A nanobody for a Peptidase A2 domain-containing protein, studied residue by residue

Target, the Peptidase A2 domain-containing protein from Candidatus Pacearchaeota (possibly one domain of it): MEVYEFAGDLRVMAHFILRVEELSRFVPINAIVDTGSPITLIGPLDTKKMRISKIQLKKLDGRHKPVNIGGGKIKTKIIEKSKLKFGNEFEVEMPVEIPIEDEDNPTQPSLLGVDFMLTTKAKLFFDPHKKEAYFEIED
Binder, the starting nanobody, numbered sequentially along the chain: QVQLQESGGGLVQAGGSLRLSCAASGNIISGYGMGWYRQAPGKEREFVAGIYESVTFEADSVKGRFTISRDNAKNTVYLQMNSLKPEDTAVYYCAAKDYEELTEYWGQGTQVTVSS

Modelled complex:
Amino acid sequence: MEVYEFAGDLRVMAHFILRVEELSRFVPINAIVDTGSPITLIGPLDTKKMRISKIQLKKLDGRHKPVNIGGGKIKTKIIEKSKLKFGNEFEVEMPVEIPIEDEDNPTQPSLLGVDFMLTTKAKLFFDPHKKEAYFEIED
Amino acid sequence: QVQLQESGGGLVQAGGSLRLSCAASGNIISGYGMGWYRQAPGKEREFVAGIYESVTFEADSVKGRFTISRDNAKNTVYLQMNSLKPEDTAVYYCAAKDYEELTEYWGQGTQVTVSS
Repeated sequence: MEVYEFAGDLRVMAHFILRVEELSRFVPINAIVDTGSPITLIGPLDTKKMRISKIQLKKLDGRHKPVNIGGGKIKTKIIEKSKLKFGNEFEVEMPVEIPIEDEDNPTQPSLLGVDFMLTTKAKLFFDPHKKEAYFEIED
Repeated sequence: QVQLQESGGGLVQAGGSLRLSCAASGNIISGYGMGWYRQAPGKEREFVAGIYESVTFEADSVKGRFTISRDNAKNTVYLQMNSLKPEDTAVYYCAAKDYEELTEYWGQGTQVTVSS
């Protein structure tokens, strides 16, 4: 996990490869580590890389109500079984969510949310002065 | 335009090994997601293994037996298949994903047959 300056702002970023069982493919994701998001969200630009057909999209369960992600409310579809691989050392299977096509924020970045931290029992360390961040994860 | 050519398929006895190659036109190996897929008769095509940059993925059914790798100098991706089983019998396809242009490229396939 790395700390990068992005557009002049300091952000904690995570790189992972997303594999979705239903799509039989894998997609590189750069996500903001976001304690203000209850969900792990694959943003619209990264969702385009997944090339989900309209038929596949209709088969996914949606949330009945929008979810708050720190910066606002968003409607999503849920992909129940996804694998997130961080380098060759760590992998987790968990749900991820994608925005519904008609959402107003086409540049919403992908977010690695609190659901990831709860699922993995990860503890976030972040020292912005040293530009250092990592998760401590129990084996 | 990107073209993919698989090679290295054939007949092998159970427990044997085989290495598939996927040669690509252009500078496709760098920056693309490369993958191997397989399709047995009467079945849907399924994911076998993938590589993006230095990160590799294997389907659970082949994990520990199959290894994906690449040689950027030769613009080629490999699938090393060890401890082969009759259920690995299929046509194996190489695929390349351009995540910027959102395009996929597929090879023609190579037959792998594992005899009991």

Let us look at the site first. The target offers a small nonpolar patch, I17, F26, V27 and P28, ringed by positive charge: R19, R25, K48, K49, R51, K83 and K85. E91 is a lone acid, and G87 and N88 lie in a nearby loop. The nanobody's CDR2 covers I17 and reaches K85 and N88, while its CDR3 covers F26, P28 and the K48/K49 helix. From the framework, D60 and K63 form salt bridges with the target's K83 and E91.

Structures and verdicts here all come from computation; nothing was measured at the bench. The starting design is the first lead, and each round is judged against the current lead.

1. Problem: In CDR2, F57 rests against the target's I17 and R19. In CDR3, L102 covers K48 and K49, T103 grazes R51, and E104 forms a salt bridge with R51. Is the F57Q/L102M/T103Y/E104L variant predicted to be the better binder here? Solution: No, predicted far worse, so the lead stands. The model cannot place the variant reliably, so no new contacts can be read. Losing the negative charge opposite R51 may contribute, but four replacements came together and the blame cannot be divided.

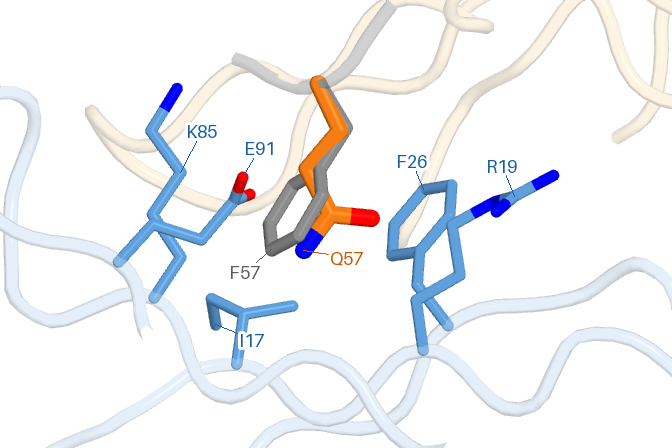
F57Q beside the target's I17, R19, F26, K85 and E91, laid onto the earlier design's pose, with the old side chain gray, the new one orange and the target blue. Only one of the repeated predictions is pictured each time, with dashes for its possible hydrogen bonds; the description keeps to bonds found in a majority of the models.

2. Problem: S54 and T56 hold the target's loop through their backbones, S54 at N88 and T56 at K85 and N88. In CDR3, K97 sits near R25, a like charge, while Y99 covers F26, V27, P28 and K49 and hydrogen-bonds to the backbone of F26. Would you call S54A/T56V/K97T/Y99E a gain or a loss for binding? Solution: Seemingly a loss, and a large one by prediction; the lead is unchanged. No dependable placement emerges. Glutamate has no aromatic ring to cover the nonpolar patch, which may matter, though the round cannot isolate it.

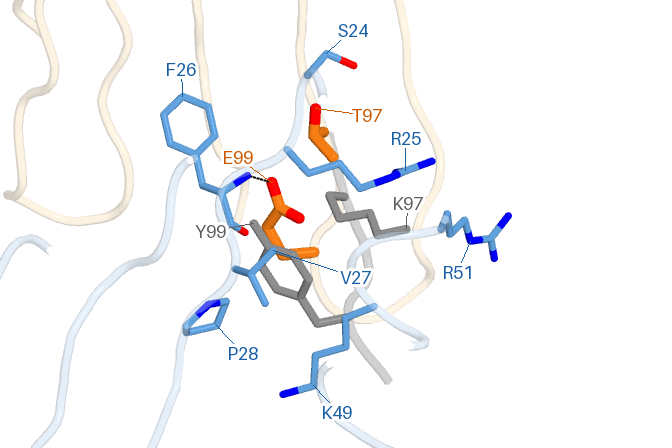
Y99E and K97T with the target's S24, R25, F26, V27, P28, K49 and R51.

3. Problem: Now F57 alone, the CDR2 residue against the target's I17 and R19. Predict the direction in which F57W shifts affinity for the target. Solution: Downward; affinity is predicted to drop, and the lead stays. W57 still touches I17 and adds F26 and K85, but gives up R19. These contacts do not explain the loss; the larger side chain may simply fit less well.

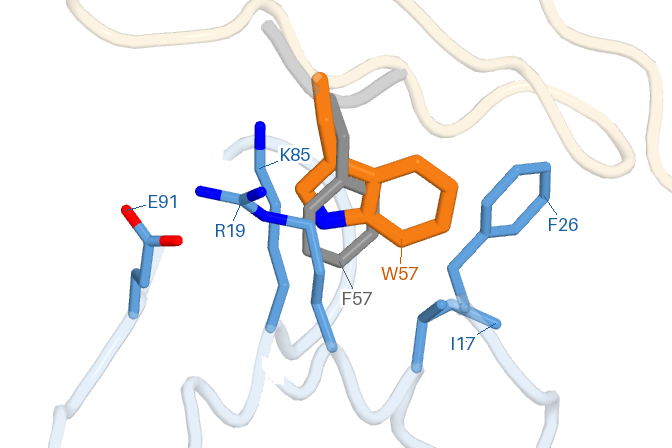
F57W with the target's I17, R19, F26, K85 and E91.

4. Problem: Y99 again, by itself: the CDR3 tyrosine over the target's F26, V27, P28 and K49, bonded to the backbone of F26. Is the Y99R variant predicted to be the better binder? Solution: No, predicted far worse, and the lead is kept. The variant has no trustworthy pose. A likely reason is that arginine trades an aromatic ring for a positive charge close to the target's K49.

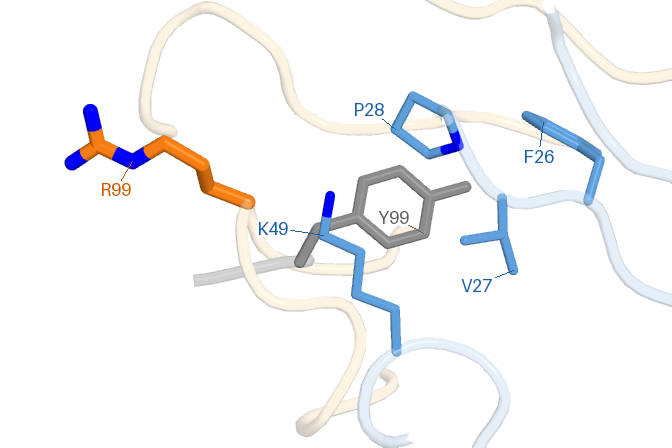
Y99R laid onto the earlier design's pose, with the target's F26, V27, P28 and K49.

5. Problem: G50 and I51, in CDR2, only brush the target's F26. F57 rests on I17 and R19, and L102 on K48 and K49. Is G50P/I51A/F57H/L102M a gain or a loss, would you say? Solution: Seemingly a loss, predicted to be large; we keep the lead. The interface cannot be modelled with confidence, so the contacts offer no explanation, and none of the four replacements can be singled out.

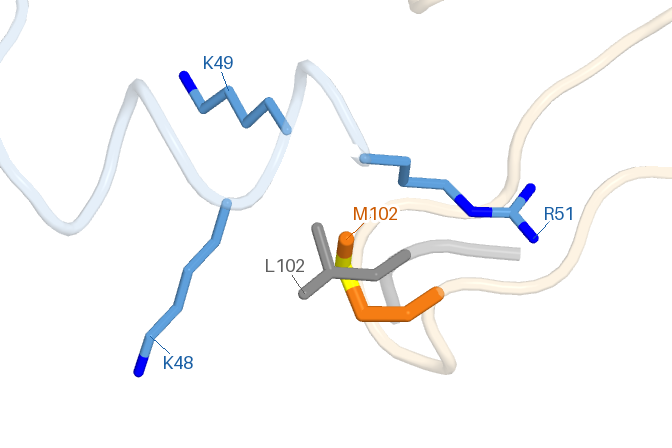
L102M laid onto the earlier design's pose, with the target's K48, K49 and R51.

6. Problem: This round touches G50, which brushes the target's F26; T56, whose backbone bonds to K85 and N88; Y99, over F26, V27, P28 and K49 with its bond to the F26 backbone; and T103, near R51. Which way does G50L/T56D/Y99F/T103W shift affinity? Solution: Downward; a large drop is predicted, and the lead holds. Again there is no reliable pose. Phenylalanine keeps the ring at 99 but lacks the hydroxyl needed for that side-chain hydrogen bond, one possible factor among four.

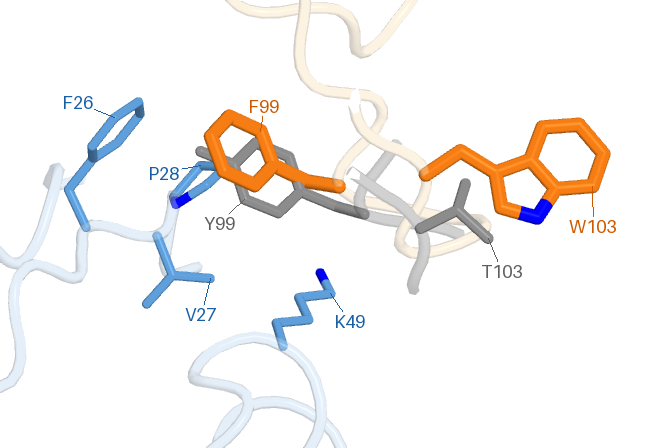
Y99F and T103W with the target's F26, V27, P28 and K49.

7. Problem: V55 nestles against the target's I17, K85 and G87, and F57 against I17 and R19. Y99 covers F26, V27, P28 and K49, and E104 pairs with R51. Is V55L/F57I/Y99S/E104D predicted to be the better binder? Solution: No, predicted far worse; the lead survives. The model settles on no clear interface. Serine is too small to replace the tyrosine's broad cover, a plausible contributor, but the other three replacements remain suspects.

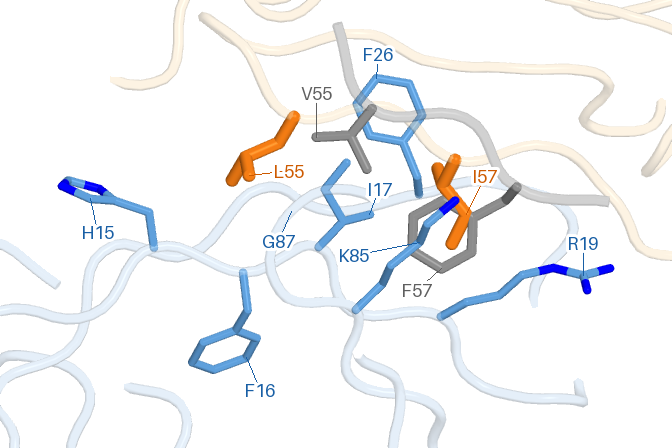
V55L and F57I with the target's H15, F16, I17, R19, F26, K85 and G87.

8. Problem: Y52, in CDR2, lies against the target's I17 and P28. Would you take Y52I as a gain or a loss for binding? Solution: Seemingly a loss, by prediction, so the lead stays. I52 keeps I17 and P28 and adds F26, and the binder's E53 now hydrogen-bonds to H15. Yet D60 loses its salt bridge with K83, and that lost charge pairing may outweigh the additions.

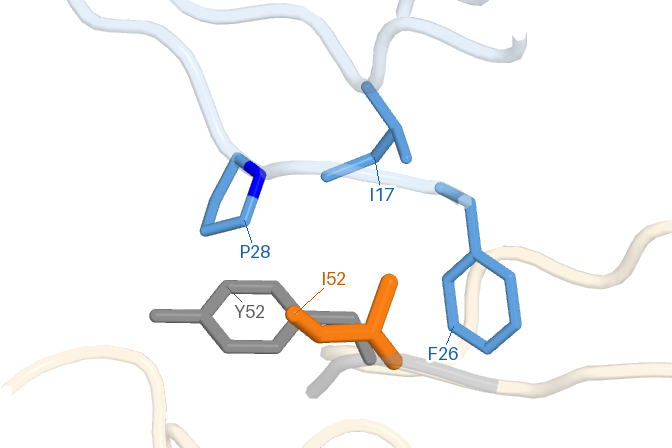
Y52I with the target's I17, F26 and P28.

9. Problem: I51 brushes the target's F26, F57 rests on I17 and R19, L102 covers K48 and K49, and E104 both touches and pairs with R51. Predict the direction of I51V/F57Q/L102F/E104D. Solution: Neither direction; affinity is predicted to stay about the same, and the lead is not replaced. Q57 keeps its neighbors and adds a hydrogen bond to R19, F102 keeps both lysines, and D104 keeps the salt bridge but loses some packing. The E58 backbone also bonds to R19. Small gains and losses may cancel.

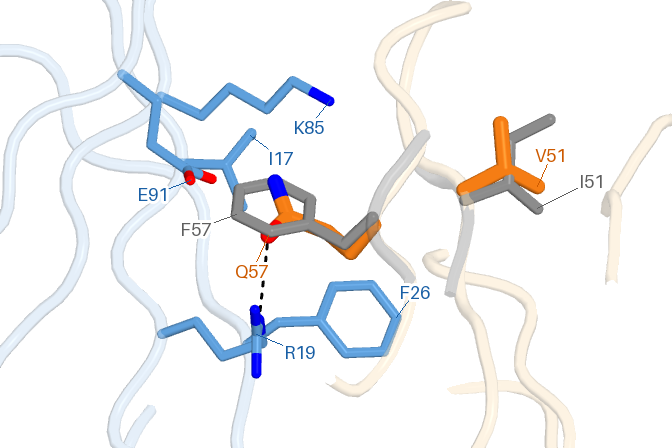
F57Q and I51V with the target's I17, R19, F26, K85 and E91.

10. Problem: G50 and I51 graze the target's F26, F57 sits on I17 and R19, and Y99 covers F26, V27, P28 and K49. Is G50P/I51L/F57R/Y99W the better binder by prediction? Solution: No, predicted far worse; the lead remains. No pose can be trusted. Tryptophan is aromatic but bulkier than tyrosine, and arginine at 57 would face the target's own R19; either might hurt, and the round cannot say which.

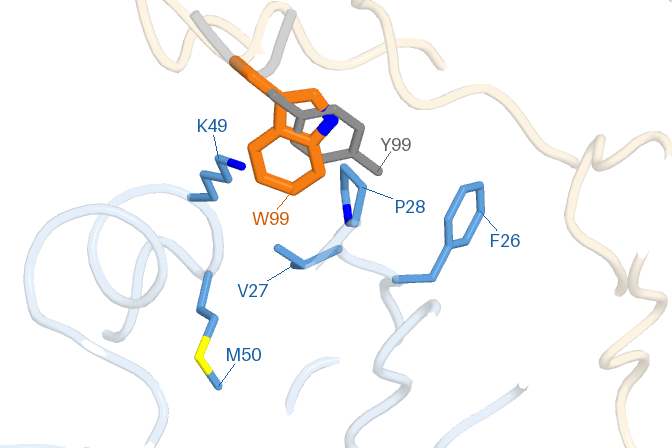
Y99W laid onto the earlier design's pose, with the target's F26, V27, P28, K49 and M50.

11. Problem: K97, in CDR3, holds its positive charge close to the target's R25. Is K97F a gain or a loss, in your view? Solution: Seemingly a gain: it is predicted better and becomes the current lead. F97 now lies against R25 and F26, although V55 loses its packing with K85 and E104 its packing with R51. The likely reason is that a repulsion disappears and an aromatic contact takes its place.

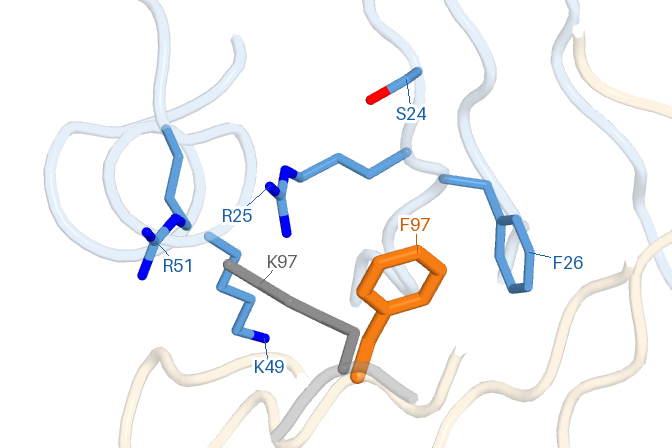
K97F with the target's S24, R25, F26, K49 and R51.

12. Problem: With F97 in the lead, consider S54, whose backbone hydrogen-bonds to the target's N88. Which way does S54D shift affinity? Solution: Neither direction; affinity is predicted to be about unchanged, and the lead stays as it was. D54 makes the same backbone bond, which does not depend directly on the side chain. That probably explains the tolerance.

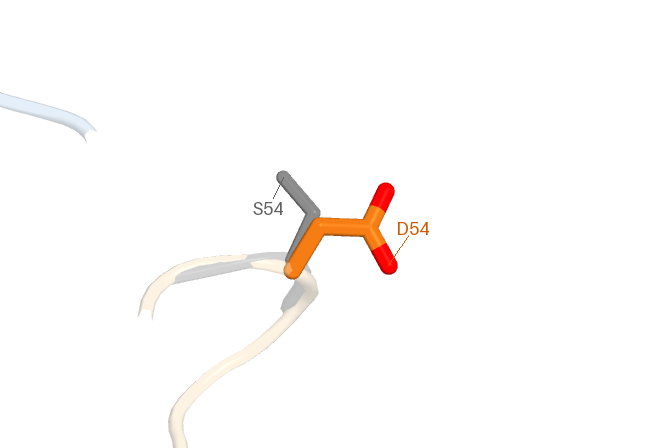
S54D in close-up, with no target residue near enough to be drawn.

13. Problem: In the lead, F57 now touches the target's I17 and F26. S54 keeps its backbone bond to N88, E58 grazes R19, and E53 has no lasting contact. Is E53R/S54D/F57L/E58Y predicted to be the better binder? Solution: Yes, predicted better, and all four replacements enter the new lead. L57 holds I17 and F26 and adds K85, while T56 gains a further hydrogen bond to N88. Since S54D alone made little difference, the gain probably lies in the others or in the combination.

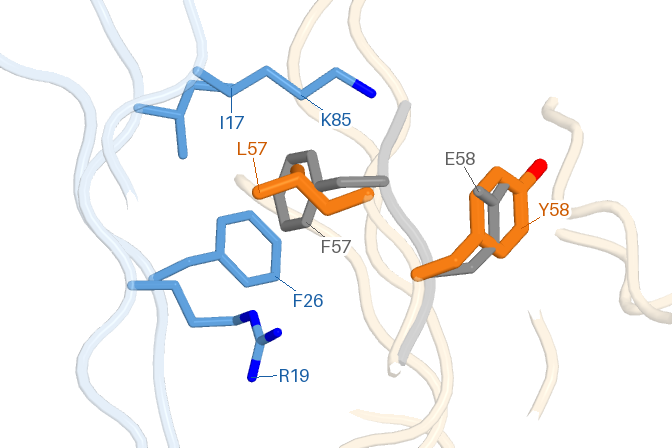
F57L and E58Y with the target's I17, R19, F26 and K85.

14. Problem: M34, in CDR1, and G50 brush the target's F26. V55 rests on I17 and G87, and F97 on R25 and F26. Would you score M34I/G50Y/V55H/F97Q as a gain or a loss? Solution: Seemingly a loss, predicted to be large; the lead stands. Y50 reaches I17 and F26, H55 adds H15, Q97 bonds to the F26 backbone, and E104 pairs with R51. But Y37 leaves S24, D60 loses K83, and L102 loses its backbone bond to R51. These losses may outweigh the gains, with no single culprit.

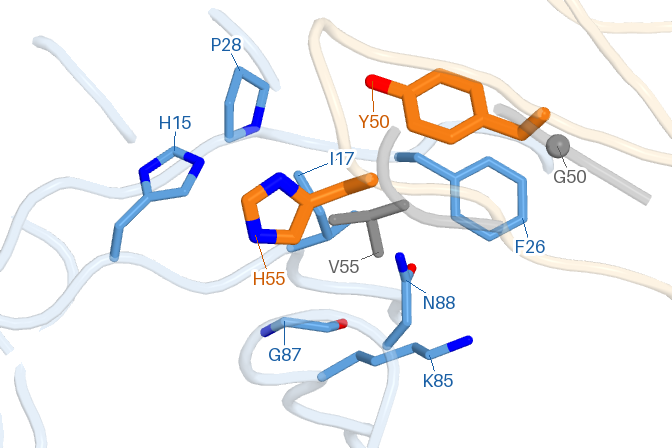
V55H and G50Y with the target's H15, I17, F26, P28, K85, G87 and N88.

15. Problem: In the current lead, E104 forms a salt bridge with the target's R25. Predict the direction of E104L. Solution: Downward; affinity is predicted to drop, so the lead is kept. L104 only skims R25 and R51, and F97 swaps F26 for K49. Leucine carries no charge to pair with arginine, the likely reason.

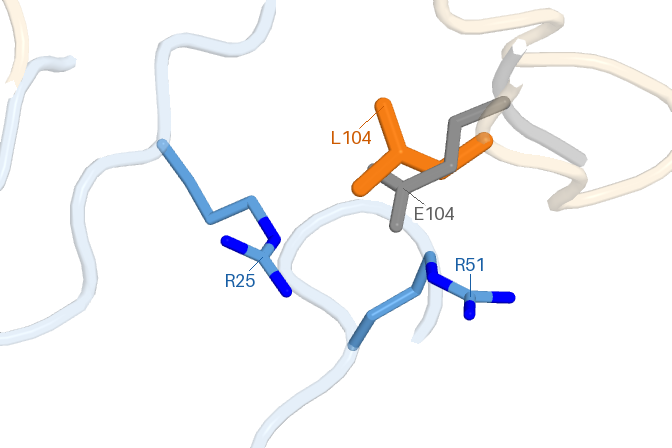
E104L with the target's R25 and R51.

16. Problem: G50 brushes the target's F26, and Y58 grazes R19. T56 bonds to K85 and N88 through its backbone, with a further bond to N88, and E104 pairs with R25. Is G50M/T56I/Y58F/E104D predicted to be the better binder? Solution: No, predicted far worse; the lead is untouched. D104 pairs with both R25 and R51, and M50 reaches I17 and F26. However, I56 loses the extra N88 bond, F47 leaves F26, and L57 moves from I17 and F26 to R19. The bulkier residue at 50 may disturb its neighbors, but that is unproven.

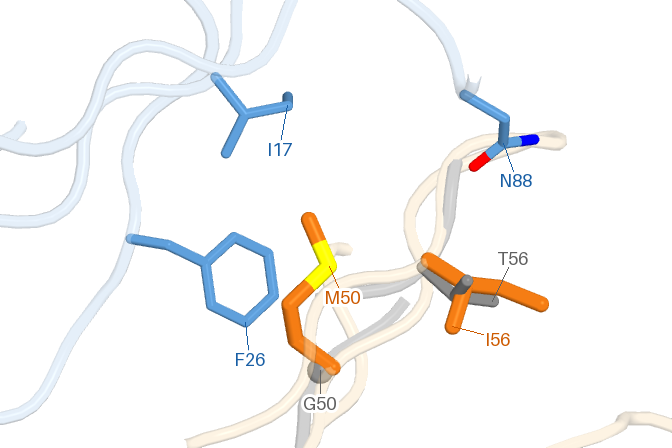
T56I and G50M with the target's I17, F26 and N88.

17. Problem: I51 grazes the target's F26, and Y52 covers I17 and P28. Y99 has its wide contact and its bond to the F26 backbone, and L102 rests on K48 and K49 with a backbone bond to R51. Is I51S/Y52H/Y99L/L102E a gain or a loss? Solution: Seemingly a loss, and a large one by prediction; the lead stays. H52 keeps its contacts, but L99 retains only P28, and E102 keeps only the backbone bond. The shrunken CDR3 contact is the likely cause, shared between two replacements.

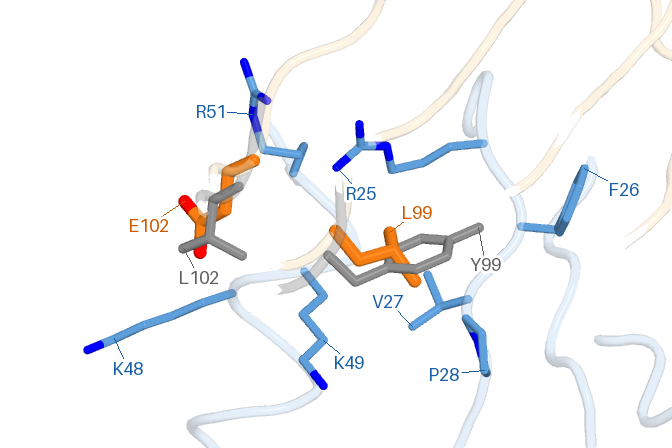
Y99L and L102E with the target's R25, F26, V27, P28, K48, K49 and R51.

18. Problem: Y99 once more, alone, over the target's F26, V27, P28 and K49. Which way does Y99V shift affinity? Solution: Downward; a large drop is predicted, and the lead is retained. V99 touches only P28 and loses the bond to the F26 backbone. Valine is smaller and has neither a ring nor a hydroxyl, which fits the result.

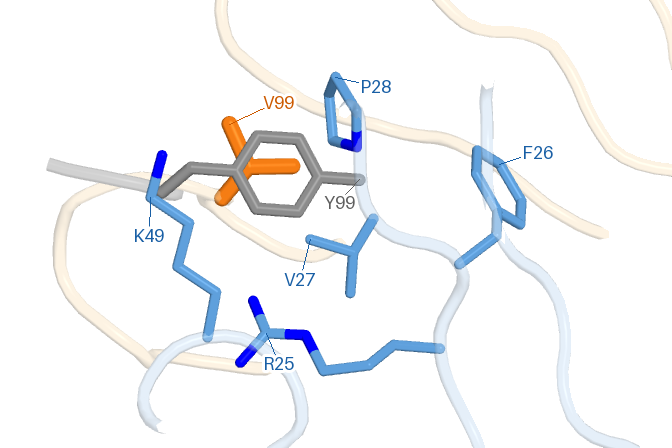
Y99V with the target's R25, F26, V27, P28 and K49.

The overall best is therefore the lead from round 13, carrying E53R, S54D, F57L, E58Y and K97F, and predicted far better than the starting design: QVQLQESGGGLVQAGGSLRLSCAASGNIISGYGMGWYRQAPGKEREFVAGIYRDVTLYADSVKGRFTISRDNAKNTVYLQMNSLKPEDTAVYYCAAFDYEELTEYWGQGTQVTVSS

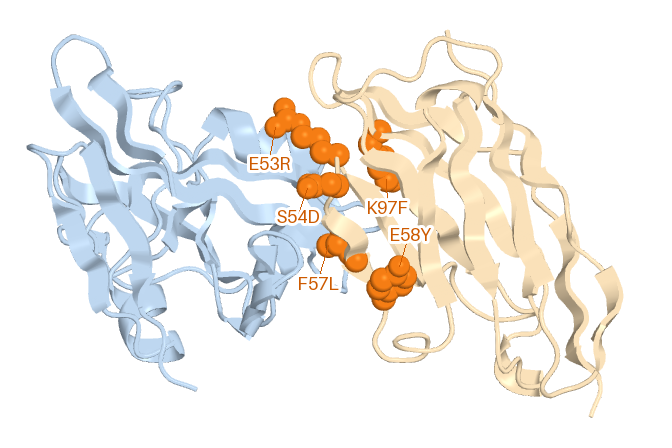
The whole final complex, with the target pale blue, the binder pale orange and the side chains that differ from the start shown as orange spheres.

What does this target want from a binder? The predictions favor tyrosine at 99 most clearly: all seven substitutes appear in variants predicted far worse, and arginine and valine fail alone. Position 97 favors an aromatic side chain over a positive charge beside the target's R25. Position 104 favors an acid; leucine alone is predicted worse, while aspartate appears in one round that comes out even.

Position 57 accepts leucine within a winning group and glutamine within an even one, but tryptophan alone is predicted worse. Position 52 favors tyrosine over isoleucine. At 102, a nonpolar side chain suits the K48/K49 surface, and phenylalanine appears tolerated. Position 54 works mainly through its backbone. Keeping G50 seems prudent, though its replacements were tested only in groups. D60 and K63 were never varied, but their salt bridges look worth keeping.

Above all, avoid adding positive charge against this largely basic surface, and avoid trading away the tyrosine over F26 and P28.